Substitutions in a nanobody designed against an adenylyltransferase domain

The target was an AadA adenylyltransferase C-terminal domain-containing protein from Actinomycetes: MLITMVLMGGSSVFGPAAGEVLEPVPREDLRAALLDGVPGLLGEVETDTRNVLLTFARIWSTLVTGRIWSKDEAASWALARLPVEHRAVLVRARSIYLGLEDERWDDLQDAVWEHVGYVRRQIQAVSGSGVGYSG

The starting nanobody was: QVQLVESGGGLVQAGGSLRLSCAASRSVSRFYAVGWYRQAPGKQRELVADILGKNNTNYADSVKGRFTIARDNAKNTAYLQMNSLKPEDTAVYYCNAVIKLDGYLDLWGQGTQVTVSS

The predicted pose of the binder on its target:
């Protein structure tokens, strides 16, 4: 599914024409909501691995592109940009999500954490979350 | 409330060493992620080093081989050992950690100044 439709909402009111339905630049409220979800994802890496990987892909793609992506579309977007060593766990997460593979993460936790670390650092770099102050 | 408190910054000559510490102000269950960032005047804050999960570490290229990040969950403390310091390492250094109390918190310290004189 294309993510472009979310943008019928408020973030497109001051930007692209109403008919475009695109959100090329996320609003500050959307960015804050996406970033607020990252700590909880880090706590669930080992217990909800598939969902964590796909949600990181959605956060990353939305922050970079300003568009809302389905989990499948966000995974495809991320796979095109990831270093080869970080792709395999996301390929698996996508395959499990699509019903093509049974859920299994035995002995992959190191690779999962390497992937999560990489994507989190990309999110921090593009969002500016590492430059802000939070109390 | 919980805070991250940095210490160990200061003035040092090029080639010297400093060890930064980042301690949670109260006991926490564990650091899910911890990292050191730095910001020089007029520049964006940049990642220096982080640890995620069990022992997944990463370093900025500019500090590899010179800096070492460590975590001591029993003391609720993270460390950054900085060796072979250069004037370009001059910055305010910030600790960041993700912890769990009632919910997950992403906390930043107030920063500690590191100044490396030539």
């Amino acid at each position: 599914m294309l993510i472009t439709m979310v943008l019928m909402g408020g973030s497109s009111v001051f930007g692209p024409a109403a008919g475009e339905v695109l959100e090329p630049v996320p609003r500050e409220d959307l960015r804050a909501a996406l970033l607020d979800g990252v700590p909880g994802l880090l706590g669930e890496v080992e217990t909800d691995t598939r969902n964590v990987l796909l949600t990181f892909a959605r956060i990353w793609s939305t922050l970079v592109t300003g568009r809302i992506w389905s989990k499948d579309e966000a995974a495809s977007w991320a796979l095109a940009r990831l270093p080869v060593e970080h792709r395999a766990v996301l390929v698996r997460a996508r395959s499990i999500y699509l019903g093509l593979e049974d859920e299994r993460w035995d002995d992959l936790q190191d690779a999962v954490w390497e992937h999560v670390g990489y994507v989190r650092r990309q999110i921090q770099a593009v969002s500016g979350s590492g430059v802000g102050y939070s109390g | 409330q919980v805070q991250l408190v940095e210490s160990g910054g200061g003035l040092v000559q090029a080639g010297g060493s400093l060890r930064l510490s980042c301690a949670a102000s109260r006991s926490v269950s564990r650091f899910y992620a911890v990292g050191w960032y730095r910001q020089a005047p007029g520049k964006q804050r940049e990642l220096v080093a982080d640890i995620l999960g069990k022992n997944n570490t990463n370093y900025a290229d500019s500090v590899k081989g010179r800096f070492t990040i460590a975590r001591d969950n029993a003391k609720n403390t993270a460390y950054l050992q900085m060796n072979s310091l250069k004037p370009e390492d001059t910055a305010v250094y910030y600790c960041n950690a993700v912890i769990k109390l009632d919910g997950y918190l992403d906390l930043w310290g107030q920063g500690t100044q590191v100044t490396v004189s030539s």

The site lay on target helices, spanning P39 to E46 and Q109 to Q124. The binder's CDR2 met target W113, E114 and R121, while CDR3 met target P39, G40, L42, G43 and R120. Numbering is sequential along each chain, with no antibody scheme. All structures and effects here are computed predictions, untested by experiment. Substitutions were made in the binder, and each variant was compared with the reference, the best design so far, initially the starting nanobody.

With G53->R/D106->E, computed binding went down sharply. In CDR2, G53 had only grazed target W113; arginine leaned against it and formed salt bridges with target E46 and D110. Position 106, in CDR3, remained marginal. The binder shifted and its N56 lost W113, suggesting that the new charge pairs came at the expense of overall fit.

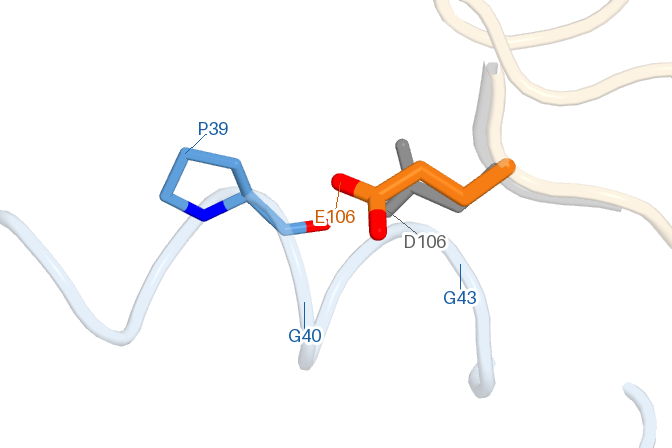
D106->E near target P39, G40 and G43, with the old binder overlaid on the new pose (old side chain gray, new orange, target blue). Only one of the repeated predictions is pictured each time, with dashes for its possible hydrogen bonds; only those that persist from model to model count as bonds in the text.

The predicted effect of L52->Q/Y104->F was negative. Glutamine traded leucine's contacts with target W113 and V116 for hydrogen bonds to target R120 and the G117 backbone. Phenylalanine kept tyrosine's contacts with target P39, G40 and G43. Lost nonpolar cover on W113 is a plausible cause, though the missing tyrosine hydroxyl could also have mattered.

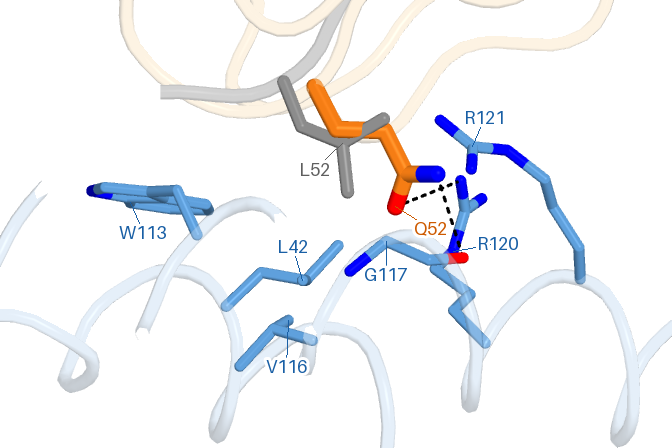
L52->Q among target W113, V116, G117 and R120.

D50->G was expected to reduce affinity greatly. This CDR2 aspartate had formed a salt bridge with target R121, whereas glycine made no lasting contact. As a lone substitution, it showed the value of D50, most likely as a partner for that positive charge.

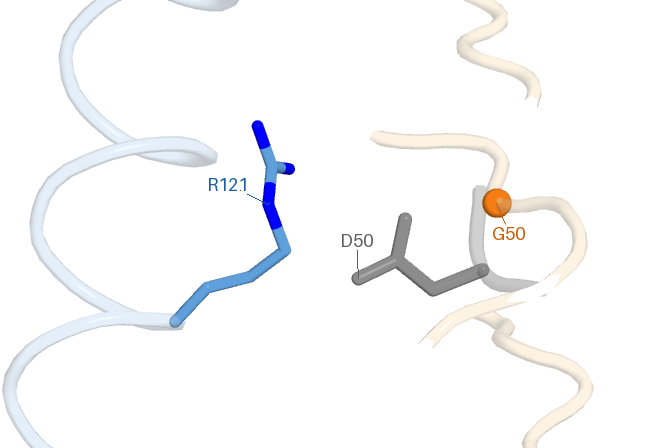
D50->G beside target R121.

The modelled interface deteriorated badly with D50->N/Y104->L. Asparagine resembles aspartate but is uncharged, and it did not hold target R121. Leucine still reached target P39 and G40 but lost G43, and the binder moved. A flat ring probably suits this glycine-rich helix face better, although the lost salt bridge could explain the result alone.

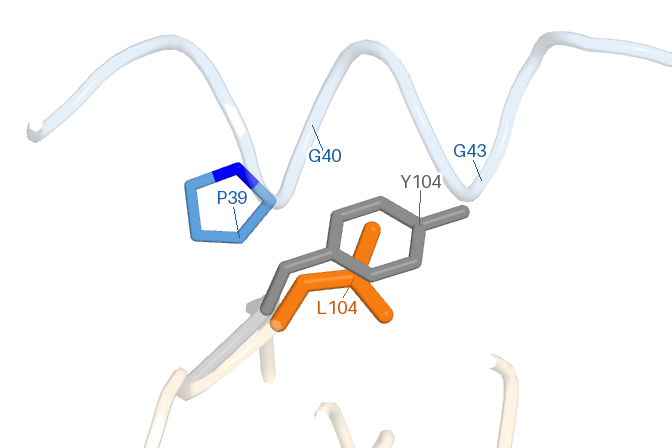
Y104->L against target P39, G40 and G43.

A33->V had a strongly negative predicted effect. This CDR1 alanine had brushed target L42 and R120, and valine made similarly faint contacts with target W113, G117 and R120. Yet the binder was repositioned: its R30 paired with target D110, while its Y32 replaced L52 and N56 against W113. The extra bulk apparently did not fit among these neighbours.

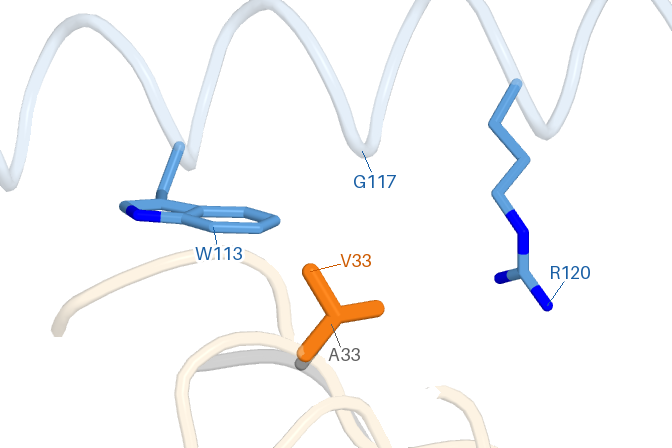
A33->V near target W113, G117 and R120, with the old binder overlaid on the new pose.

Computed binding went down with D50->N/N56->S. The salt bridge to target R121 disappeared again, and the shorter serine in CDR2 retained target W113 but no longer reached E114. Either loss could have contributed.

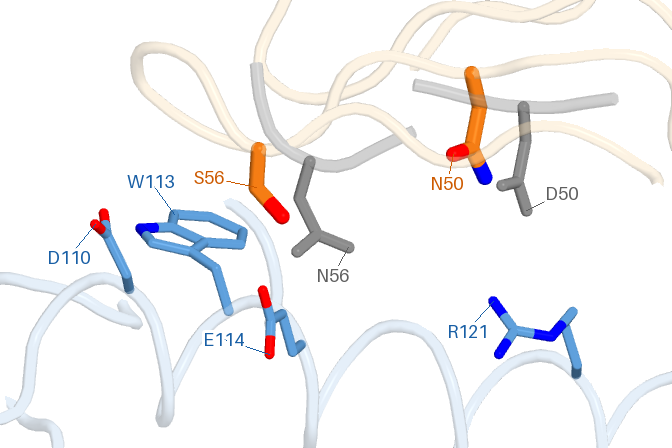
N56->S/D50->N near target W113, E114 and R121.

D50->Q/L52->R was expected to reduce affinity severely. The binder could not be placed reliably, so its new contacts are unknown. Removing an acid and adding a base near target R120 and R121 would plausibly cause repulsion.

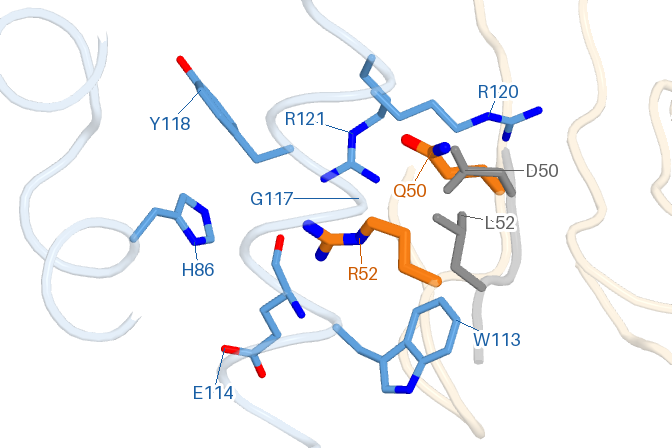
L52->R/D50->Q near target W113, R120 and R121, with the variant overlaid on the earlier design's pose.

With Y32->L, the modelled interface improved. Tyrosine had rested against target G43, whereas leucine met target L42. Pairing two aliphatic side chains probably gave CDR1 a better hydrophobic fit. This variant became the reference.

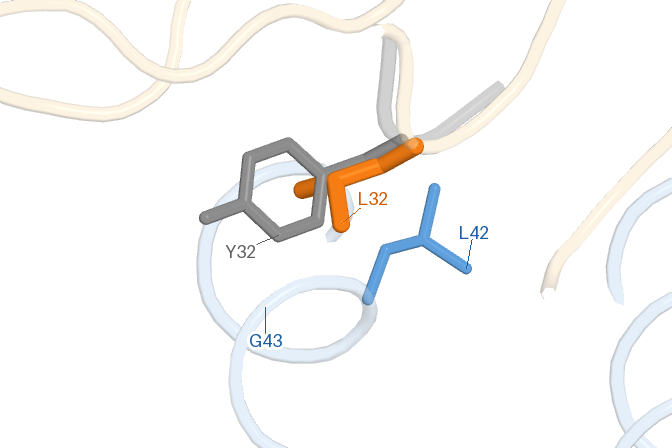
Y32->L beside target L42 and G43.

The predicted effect of G53->P/N56->V was positive. Proline settled against target W113, which glycine had hardly reached, and valine preserved asparagine's contacts with target W113 and E114. Binder K54 also came against W113. More nonpolar surface around the tryptophan, and perhaps a stiffer CDR2, could explain the gain, though neither substitution was tried alone. Both were carried forward with L32.

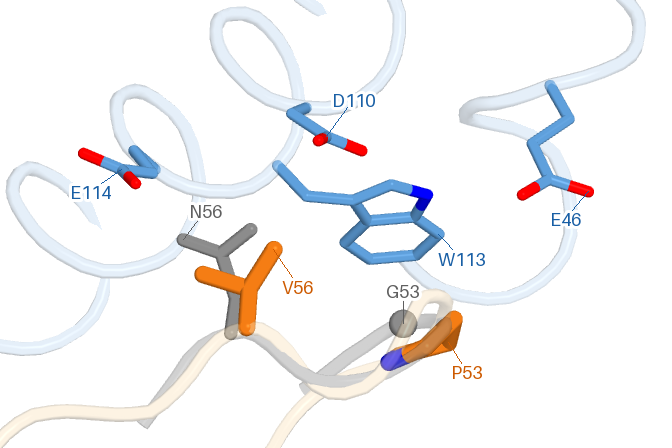
N56->V/G53->P around target W113 and E114.

Computed binding fell steeply with P53->V/D106->W. Valine maintained contact with target W113. In the reference, D106 now formed a salt bridge with target R120; tryptophan gave this up to touch target V38, P39, Q124, V131 and G132, with a backbone hydrogen bond to Y133. The binder shifted, and the broader contact apparently did not make up for losing the charge pair, the proline, or both.

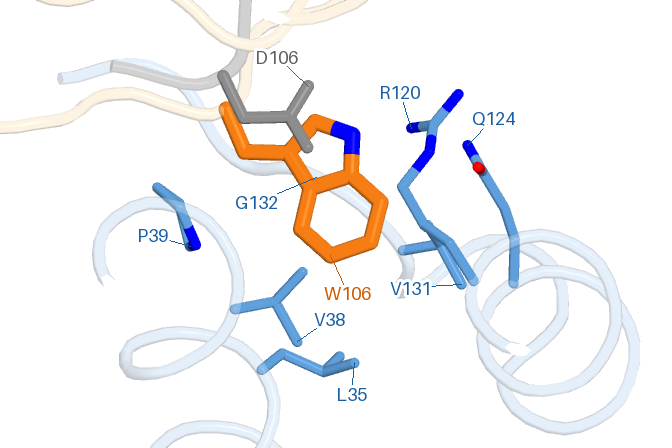
D106->W among target V38, P39, R120, Q124, V131 and G132.

The modelled interface deteriorated with L52->M/N58->P. Methionine kept target W113 and added G117, but proline largely withdrew from target R121, which N58 had contacted. Binder V56 also lost W113. Proline may have distorted this end of CDR2, leaving methionine's own effect uncertain.

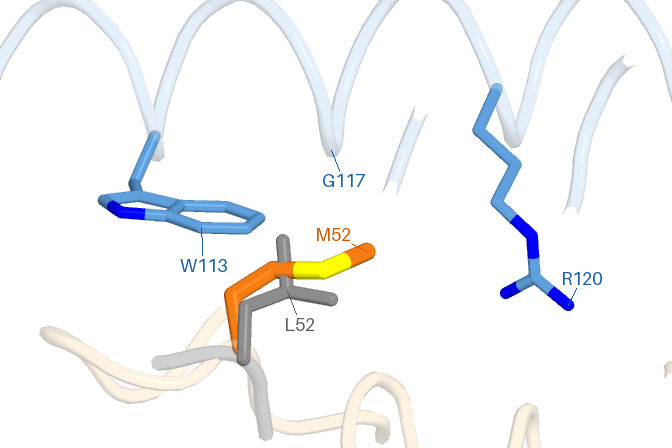
L52->M near target W113, G117 and R120.

For D50->I/P53->V, the predicted effect was strongly negative, and no dependable binding arrangement emerged. Isoleucine could not replace the salt bridge to target R121, while valine removed the proline ring from beside target W113. The result was consistent with the earlier replacements of D50.

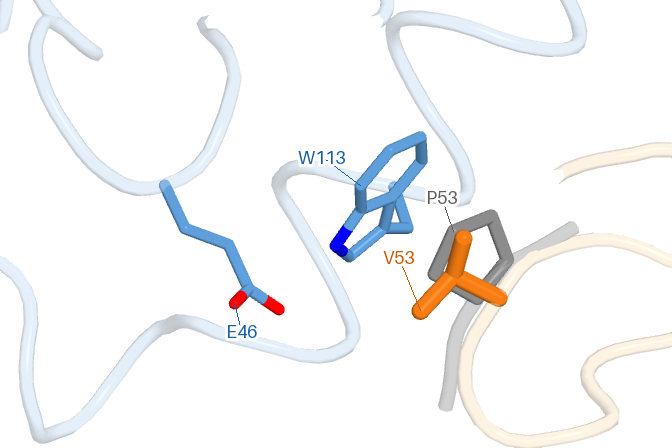
P53->V near target E46 and W113.

A33->L/P53->A was expected to reduce affinity substantially. Leucine reached target W113 and G117, and its backbone hydrogen-bonded to target R120. The alanine at 53 exchanged proline's W113 contact for a backbone hydrogen bond to target E114. The binder moved, its R30 pairing with target E46 and D110, while its L32 lost L42 and its L52 and K54 lost W113. Bulk at 33 may again have displaced useful contacts.

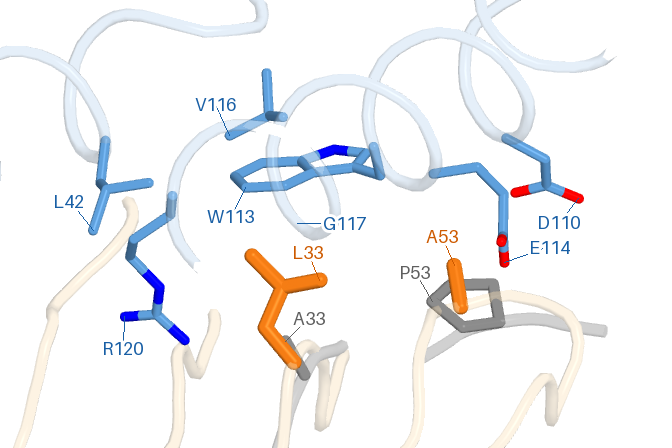
A33->L/P53->A near target W113, E114, G117 and R120, with the old binder overlaid on the new pose.

With A33->V/L52->Y, computed binding went up. Tyrosine kept leucine's contact with target W113, extended across G117 and R120, and hydrogen-bonded to R120. Unlike the earlier glutamine, it combined that bond with cover for the tryptophan. Valine only brushed target L42 and R120; binder D106 gained target P39, and binder K54 left W113. Tyrosine seems the likelier source of the gain, but it was not isolated. Both substitutions entered the reference.

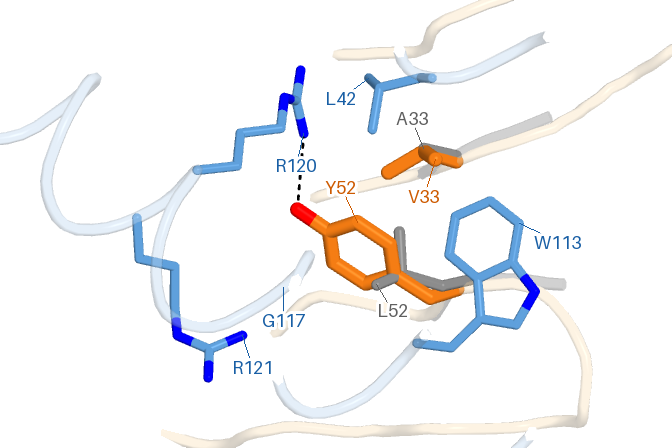
L52->Y/A33->V among target L42, W113, G117 and R120.

The modelled interface deteriorated greatly with L32->Y/Y52->L. Tyrosine at 32 touched target L42 and G43, while leucine at 52 retained target W113 and G117 but lost R120 and its hydrogen bond. These reversions put V33 back alongside Y32 and L52, as in the earlier A33->V variant, suggesting that valine's acceptability depends on those positions.

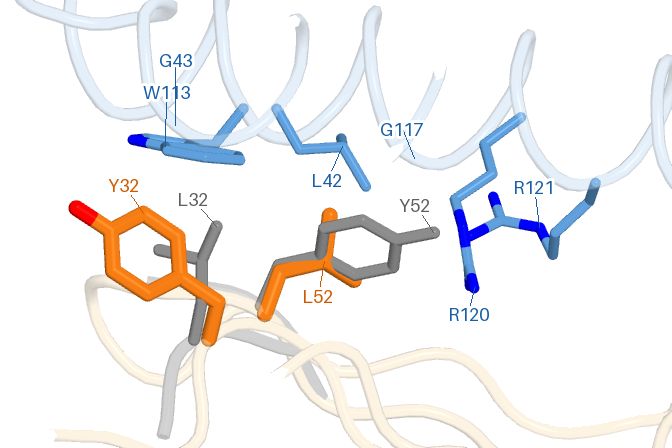
Y52->L/L32->Y near target L42, G43, W113, G117 and R120.

The best design overall carried Y32->L/A33->V/L52->Y/G53->P/N56->V. It had a confidently modelled interface and much better computed binding than the start: QVQLVESGGGLVQAGGSLRLSCAASRSVSRFLVVGWYRQAPGKQRELVADIYPKNVTNYADSVKGRFTIARDNAKNTAYLQMNSLKPEDTAVYYCNAVIKLDGYLDLWGQGTQVTVSS

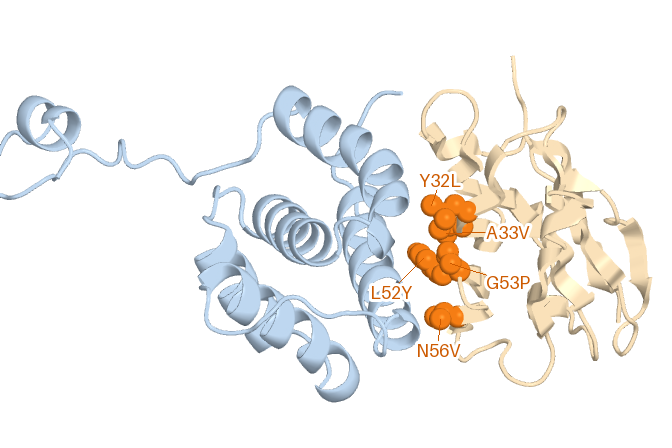
The final complex, with the target pale blue, the binder pale orange and side chains differing from the start as orange spheres.

The predictions favor a binder that answers the target's arginines with acids and covers its exposed tryptophan. Binder D50, opposite target R121, has the clearest support, since every variant replacing it fared worse. Target R120 is met by binder D106, N96 and Y52. Around target W113, the favored combination is tyrosine at binder position 52, proline at 53 and valine at 56.

On the other helix, the predictions favor leucine at binder position 32 against target L42, with binder V98 and Y104 retained over the P39 to G43 patch. Binder Y37 also hydrogen-bonds to target Q124, and binder L47 and N58 flank target R121, though Y37, L47, N96 and V98 were never varied.

The predictions argue against removing the charge at 50 or enlarging 33 without suitable neighbours. Arginine at 52 or 53, tryptophan at 106 and proline at 58 also merit caution, although each was tried only with another substitution. New contacts did not pay off in any variant where they came with a shift in the binder's position.